# Substitutions in a minibinder designed against a glyoxalase-like protein

The starting design was an 80-residue helical minibinder that lay against its target, a glyoxalase-like domain-containing protein, through helices 2 and 3 and the loop between them. All structures and binding effects were computed, not measured.

Target sequence: MTSTPVHWKLVVDAHDPHAQADFWAAALGYEVEDHSALIAKLLDLGVIPSEILLDHHGRRAWRDAAAVRHPDDPYDAESGAGLGRRLLFNRVPPSEKKTGKNRLHIDLHGPAGQRDTEVERLRALGAGTQRHVAEQGGEWVVMTDPEGNEFCVH

Starting design: SNMTLEEQYKEIEKLKRQIEKLKKKIKKHKHSTKKILEILKKFKKYAPKVEFALGPELIIEILRYMLAKLKRIYAELEAQ

This is the structural model for those sequences.
Amino acid sequence: MTSTPVHWKLVVDAHDPHAQADFWAAALGYEVEDHSALIAKLLDLGVIPSEILLDHHGRRAWRDAAAVRHPDDPYDAESGAGLGRRLLFNRVPPSEKKTGKNRLHIDLHGPAGQRDTEVERLRALGAGTQRHVAEQGGEWVVMTDPEGNEFCVH
Amino acid sequence: SNMTLEEQYKEIEKLKRQIEKLKKKIKKHKHSTKKILEILKKFKKYAPKVEFALGPELIIEILRYMLAKLKRIYAELEAQ
Repeated sequence: MTSTPVHWKLVVDAHDPHAQADFWAAALGYEVEDHSALIAKLLDLGVIPSEILLDHHGRRAWRDAAAVRHPDDPYDAESGAGLGRRLLFNRVPPSEKKTGKNRLHIDLHGPAGQRDTEVERLRALGAGTQRHVAEQGGEWVVMTDPEGNEFCVH
Repeated sequence: SNMTLEEQYKEIEKLKRQIEKLKKKIKKHKHSTKKILEILKKFKKYAPKVEFALGPELIIEILRYMLAKLKRIYAELEAQ
């Protein structure tokens, strides 16, 4: 039995990991990770093919992966990987499709009284509104990210 | 492909074993192999950072690329 906290990251499958990382960085106020320093070292060594790379935000990035990290958390400068709160988006084939409700979701909690303003901001970023919930235990909005992943705004 | 997470991590370990076996064969060769052994040393330094930062699909692609490179080098050494 471990007596120390385990590090974790949330991994989200994506058809377009770069567009998803851009959306969630803007939605959460997170930073898109810069992996270009590690990529440059691996290219110099000749241990990766150029076909697994692309250019995004004026720098080299992985074709099939992107990630976002909390700006106040530590990160590894050599890899660009966040060492705290982190989402990693991995590309899946075009034929793979979401077929039902996700069993995991993110809950967003902004300042009191700002929920509807936040919903409109998120819609402007590319989110959809799925439904508005008003129950005796509370009120929130169920939204979808650009690829249809559900999340809640309180 | 449509590999499960378990299959992906088994594949990673298989590829690492194949790379290590081939490294040992290259190291025992009588001809100079200093350049490729130096590349392997540096790759081994950076591989944990890739594994921490990224998911298993990209790790597998990188390991397969490196294994293919080592196989070509070993074949050239054997032809001498």

Binder helix 2 ran along the target helix bearing Leu38, Lys41 and Leu45, and reached the target's acidic Asp76 and Glu78. Near its end, its backbone hydrogen-bonded to target Lys9 and Arg86. The binder's loop and helix 3 covered a hydrophobic patch formed by target Val47, Ile48, Pro49, Ile52 and Trp62.

## K49N/V50Y

Binder Lys49 formed salt bridges with target Asp76 and Glu78, while binder Val50 only grazed target Leu38 and Leu42. Substituting both was predicted to impair binding. Asn49 hydrogen-bonded to Asp76 and touched Leu38, and Tyr50 packed against Leu42. Losing the charge pairing was a plausible cause, although neither substitution was tested alone. The starting sequence remained the working design.

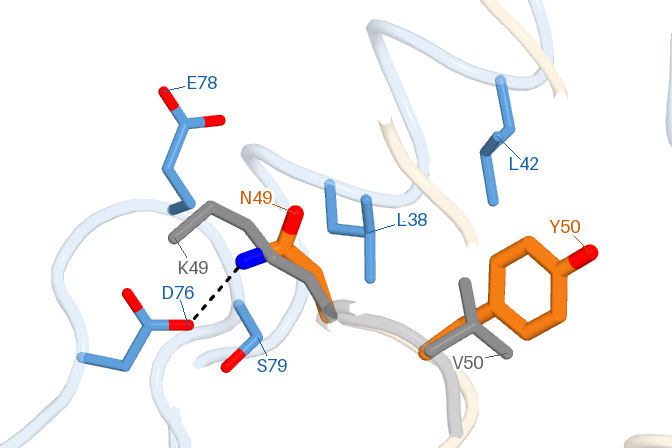
K49N/V50Y near target Leu38, Leu42, Asp76 and Glu78, with old side chains gray, new ones orange and target residues blue. The close-ups each come from a single predicted structure, whose polar contacts are dashed; the text counts only contacts that most of the models share.

## K42D/L54Y

Binder Lys42 rested on target Leu45, and Leu54, in the binder's loop, on target Trp62. This pair was predicted to be harmful. Asp42 kept the Leu45 contact, while Tyr54 added target His35, Leu38 and Ser79, hydrogen-bonding to the last through its backbone. Binder Phe52 lost target Ala81, suggesting that the larger ring displaced its neighbors, though the new negative charge may also have mattered.

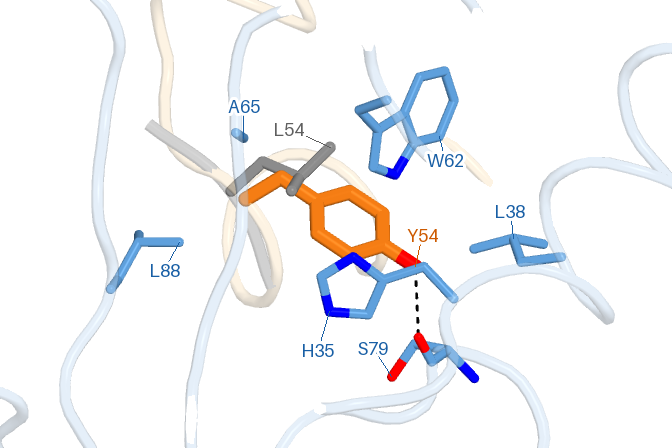
L54Y among target His35, Leu38, Trp62 and Ser79.

## A53V/Y65I

Binder Ala53 made the backbone hydrogen bond to target Arg86, and binder Tyr65 covered target Val47, Ile48 and Pro49. The design was predicted to impair binding severely. Val53 kept the bond and added target His35 and Ala81, but Ile65 reached only Pro49. Reduced coverage of the patch, or two β-branched residues in helices, could have been responsible.

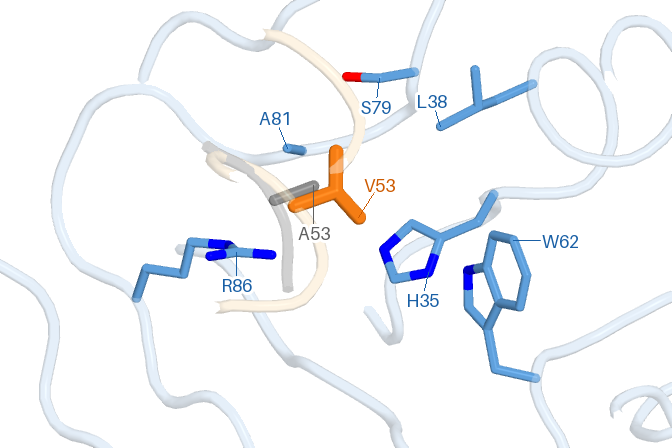
A53V beside target His35, Ala81 and Arg86.

## K42I/L54K

Binder Lys42 and Leu54, lying on target Leu45 and Trp62, became isoleucine and lysine. The predicted effect was very harmful. Both contacts persisted, but binder Phe52 lost its backbone hydrogen bond to target Lys9. A charge may have been poorly accommodated in the largely nonpolar site beside Trp62.

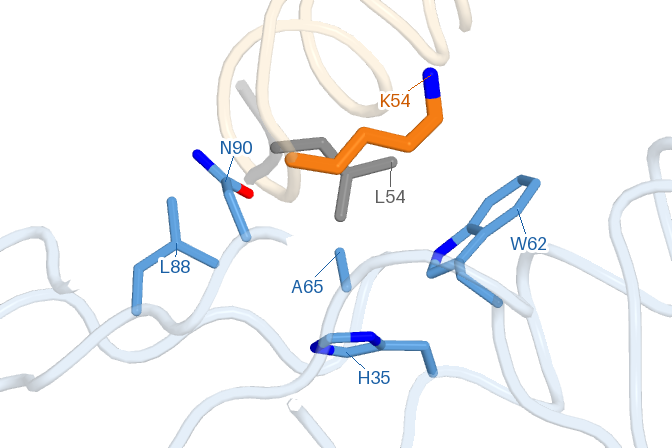
L54K near target His35, Trp62 and Leu88.

## I39E/F52M

Binder Ile39 sat at the fringe of target Leu45 and Val47, and binder Phe52 packed against target Ala81 and Leu83. Changing them together was predicted to impair binding greatly. Met52 retained the backbone bond to target Lys9 but neither packing contact, and Glu39 stayed peripheral. The flat ring probably covered this surface better than a flexible chain, though the added charge could have contributed.

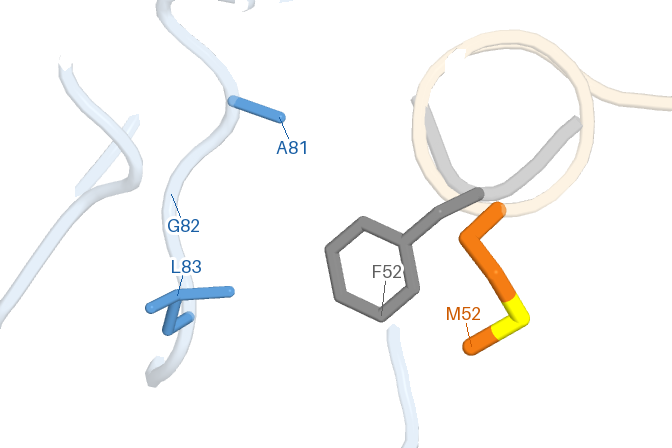
F52M beside target Ala81, Gly82 and Leu83.

## Q18K

Gln18, on binder helix 1, had no stable contact with the target. Lysine here was predicted to improve binding, and Q18K entered the working design. Lys18 also stayed clear of the target, but contacts shifted elsewhere. Binder Lys45 paired with target Glu78, and binder Phe43 and Lys69 engaged target Leu45, while binder Glu61 lost target Ile52 and Arg63. Any benefit appeared indirect, with no evident mechanism.

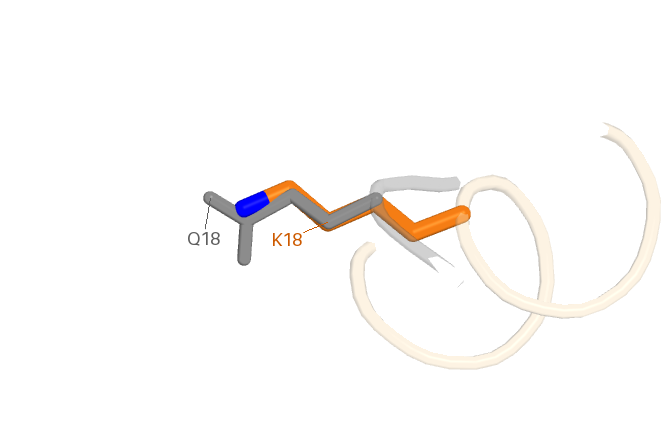
Q18K, with no target residue close enough to be drawn.

## A53V

Binder Ala53, bonded through its backbone to target Arg86, was now substituted alone. Valine was predicted to be strongly harmful. It kept that bond and touched target His35, but the contacts gained with Q18K disappeared. Branching so near the backbone may have fitted badly at this helix end, and could have accounted for much of the A53V/Y65I result.

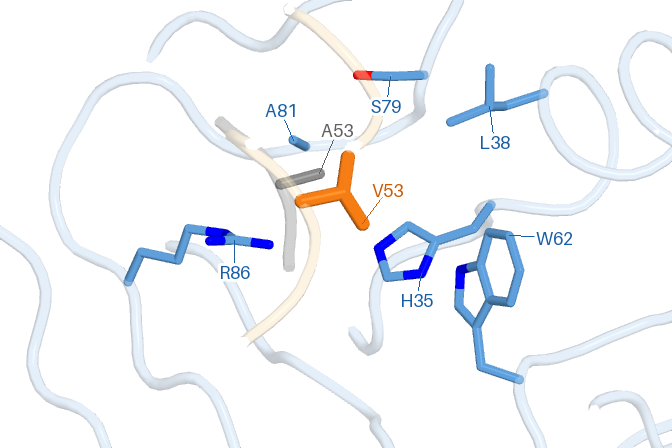
A53V facing target His35, Leu38 and Arg86.

## Y46R

Binder Tyr46 lay across target Leu38, Lys41 and Leu45. Arginine in its place was predicted to impair binding. Arg46 formed a salt bridge with target Glu78, but left both leucines and brought its charge close to Lys41. The ion pair apparently did not repay the lost hydrophobic packing and likely repulsion.

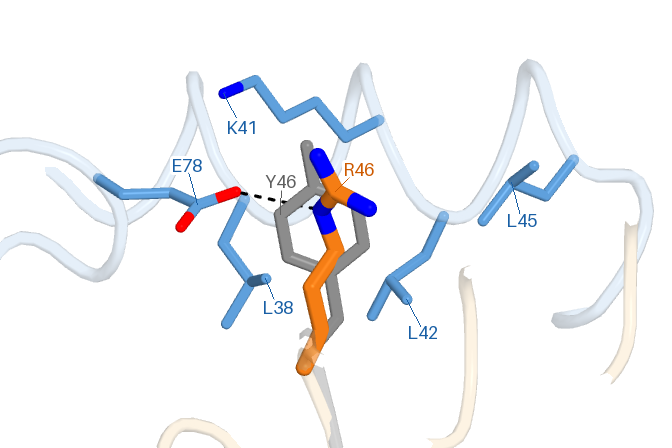
Y46R near target Leu38, Lys41, Leu45 and Glu78.

## E61I

Binder Glu61 sat near the like charge of target Asp64. Exchanging it for isoleucine was predicted to be harmful. Ile61 removed that repulsion and packed against target Ile52, yet binder Tyr46 lost target Leu38, and binder Lys45 lost its salt bridge. The local contacts did not explain the outcome.

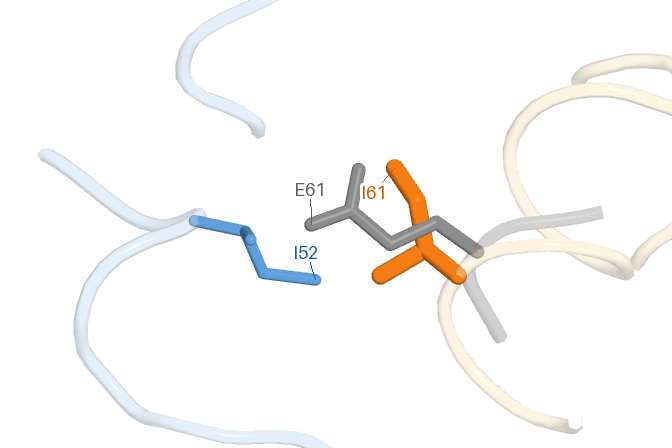
E61I beside target Ile52.

## K45R/Y65W

Binder Lys45 paired with target Glu78, and binder Tyr65 touched target Val47 and Pro49. Enlarging both was predicted to impair binding sharply. Trp65 added target Ile48, but Arg45 found no stable partner, and binder Tyr46 and Phe52 lost target Leu38 and Ala81, respectively. A gain on helix 3 may have come at the expense of helix 2.

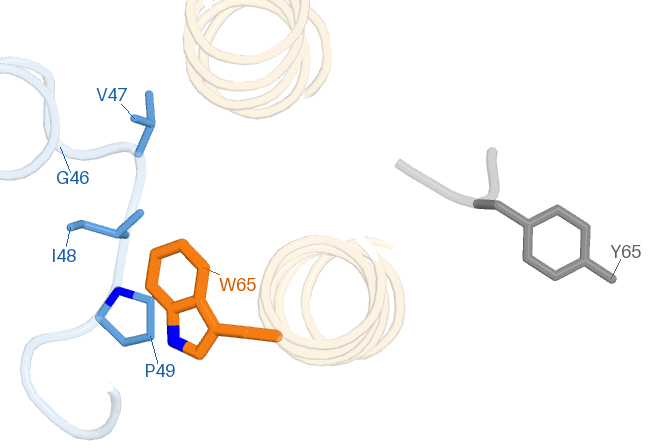
Y65W near target Val47, Ile48 and Pro49, with the old binder laid onto the new pose.

## A53M/Y65W

Binder Ala53 offered only its backbone bond to target Arg86, while binder Tyr65 lay on target Val47 and Pro49. The combination was predicted to be highly harmful. Met53 reached target His35, Leu38 and Ser79, and Trp65 added target Ile48. However, binder Ile62 left target Trp62, and the Glu78 salt bridge from binder Lys45 broke. The two larger side chains may have been hard to seat together.

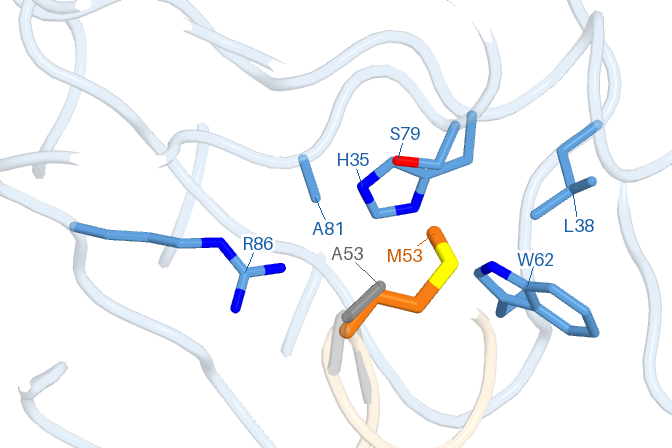
A53M among target His35, Leu38, Ser79 and Arg86.

## F52Y

In the working design, binder Phe52 packed against target His7, Ala81 and Leu83. Adding a hydroxyl was predicted to be harmless, with no clear gain, and was not carried forward. Tyr52 preserved the packing and hydrogen-bonded to His7 and the backbone of target Gly82. These bonds may merely have offset the cost of taking the hydroxyl out of water.

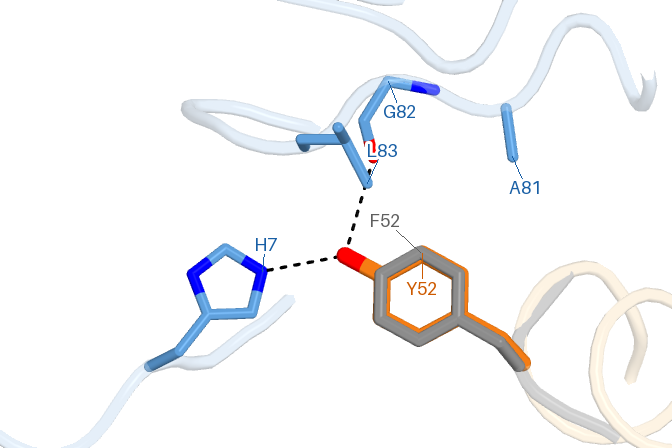
F52Y beside target His7, Ala81, Gly82 and Leu83.

## L54W

Binder Leu54 touched only target Trp62. Tryptophan at this position was predicted to impair binding. It hydrogen-bonded to target His35 and extended to target Leu38, Ala65 and Ser79. As in the Tyr54 design, binder Phe52 lost target Ala81, suggesting that a bulky ring here gained contacts by disturbing its neighbors.

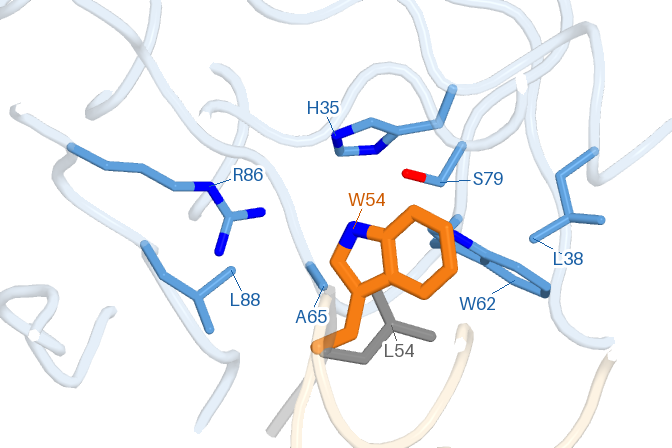
L54W among target His35, Leu38, Trp62, Ala65 and Ser79.

## G55L

Gly55, in the binder's loop, barely reached target Leu88 and Asn90. Leucine was predicted to be very harmful. It packed against both and target Val11, while the contacts gained with Q18K were lost. The turn may have needed glycine's backbone freedom or its small size.

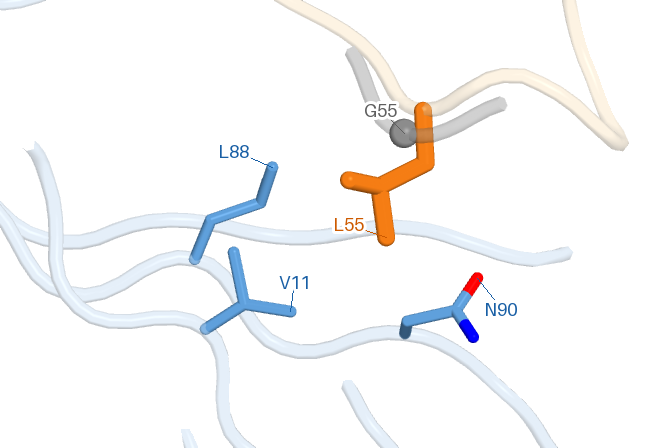
G55L near target Val11, Leu88 and Asn90.

## M66W

Binder Met66 rested on target Val47. Its replacement by tryptophan was predicted to impair binding substantially. Trp66 kept the contact and hydrogen-bonded to the Val47 backbone, but binder Phe43 and Tyr46 lost target Leu45 and Leu38, respectively. The rigid ring possibly pushed helix 2 out of position.

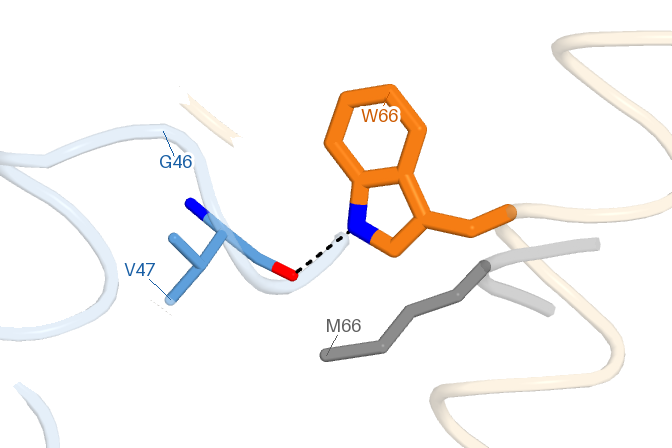
M66W beside target Gly46 and Val47, with the old binder laid onto the new pose.

## F43I/A53M

Binder Phe43 contacted target Leu45 and Val47, and binder Ala53 made its backbone bond to target Arg86. Together, the substitutions were predicted to be helpful, and both joined Q18K in the working design. Ile43 touched only Val47, while binder Ile39 took up Leu45. Met53 kept the bond and packed against target His35, Leu38 and Ser79. It had done so in A53M/Y65W too, so the smaller Ile43 may have let the helix settle around it. Neither substitution could be credited alone.

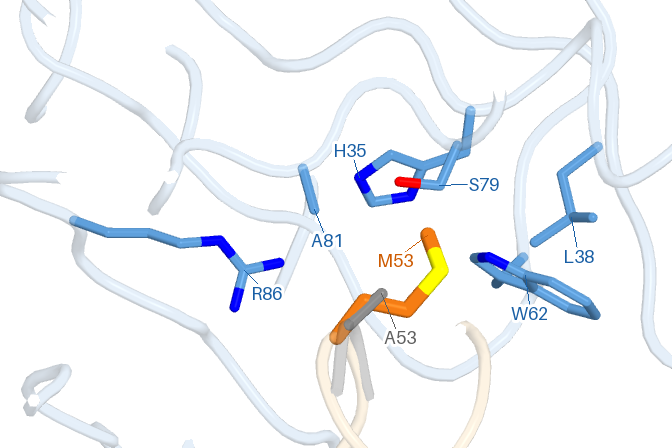
A53M against target His35, Leu38, Ser79 and Arg86.

## K42I/M53L

Binder Lys42 lay on target Leu45, and binder Met53 on target His35, Leu38 and Ser79. This design was predicted to impair binding. Leu53 traded Leu38 and Ser79 for target Trp62 and Ala81. Ile42 added target Lys41, while binder Tyr46 lost target Leu42 and Leu45. Leucine may have lacked methionine's reach, or Ile42 may have disturbed Tyr46.

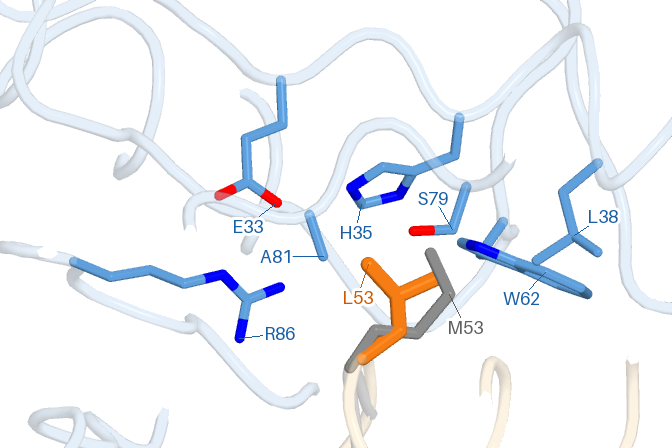
M53L near target His35, Leu38, Trp62 and Ala81.

## E20L/Y65W

Glu20, on binder helix 1, had no lasting target contact, and binder Tyr65 now packed against target Pro49 and Ile52. The pair was predicted to be harmless but no better, and was not retained. Leu20 stayed off the interface, and Trp65 exchanged Ile52 for target Val47. The earlier predicted harm in Trp65 designs therefore seemed to depend on the surrounding sequence.

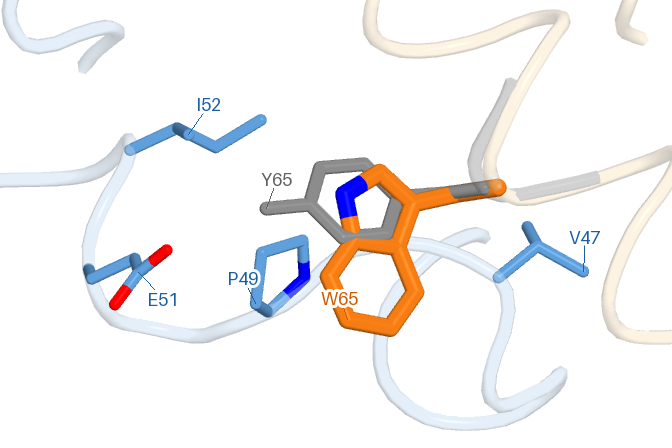
Y65W beside target Val47, Pro49 and Ile52.

## K45R

Binder Lys45 formed a salt bridge with target Glu78. Arginine was predicted to leave binding essentially unchanged, so lysine was kept. Arg45 preserved the bridge and also packed against Glu78, unlike in K45R/Y65W. Either positive side chain appeared adequate in this background.

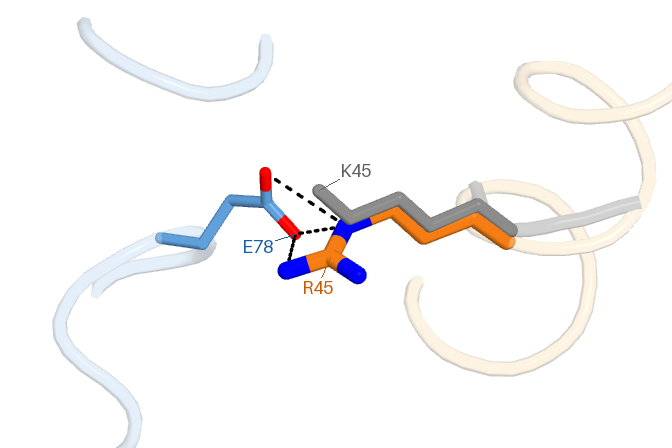
K45R beside target Glu78.

## The final design and the target's preferences

The best design carried Q18K/F43I/A53M. Relative to the start, these substitutions were predicted to improve binding greatly, and the interface was modelled with confidence.

Final design: SNMTLEEQYKEIEKLKRKIEKLKKKIKKHKHSTKKILEILKKIKKYAPKVEFMLGPELIIEILRYMLAKLKRIYAELEAQ

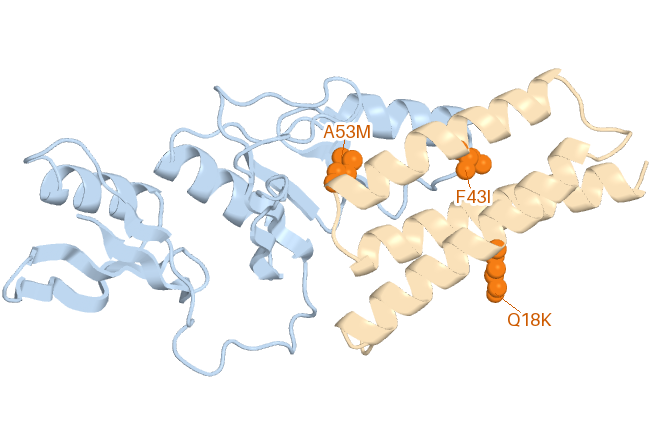
The final complex, with the target pale blue, the binder pale orange and side chains differing from the start as orange spheres.

On binder helix 2, the predictions favored an aromatic residue at 46 over the target's leucines, positive charges at 45 and 49 facing the target's Asp76/Glu78 loop, and phenylalanine or tyrosine at 52 against target His7, Ala81 and Leu83. Binder positions 52 and 53 also supplied backbone bonds to target Lys9 and Arg86. Methionine at 53 was favored in combination with isoleucine at 43, and lysine at 18 was favored despite lying outside the interface.

In the binder's loop and helix 3, the predictions favored keeping Leu54 on target Trp62, Gly55 in the turn, Glu61 at the edge, and an aromatic residue at 65 with Met66 over the hydrophobic patch. Binder Leu58 and Ile62 also lined that patch but were never varied. The predictions argued against valine at 53, arginine at 46, and extra bulk at 54, 55 or 66, where added local contacts repeatedly came with losses elsewhere.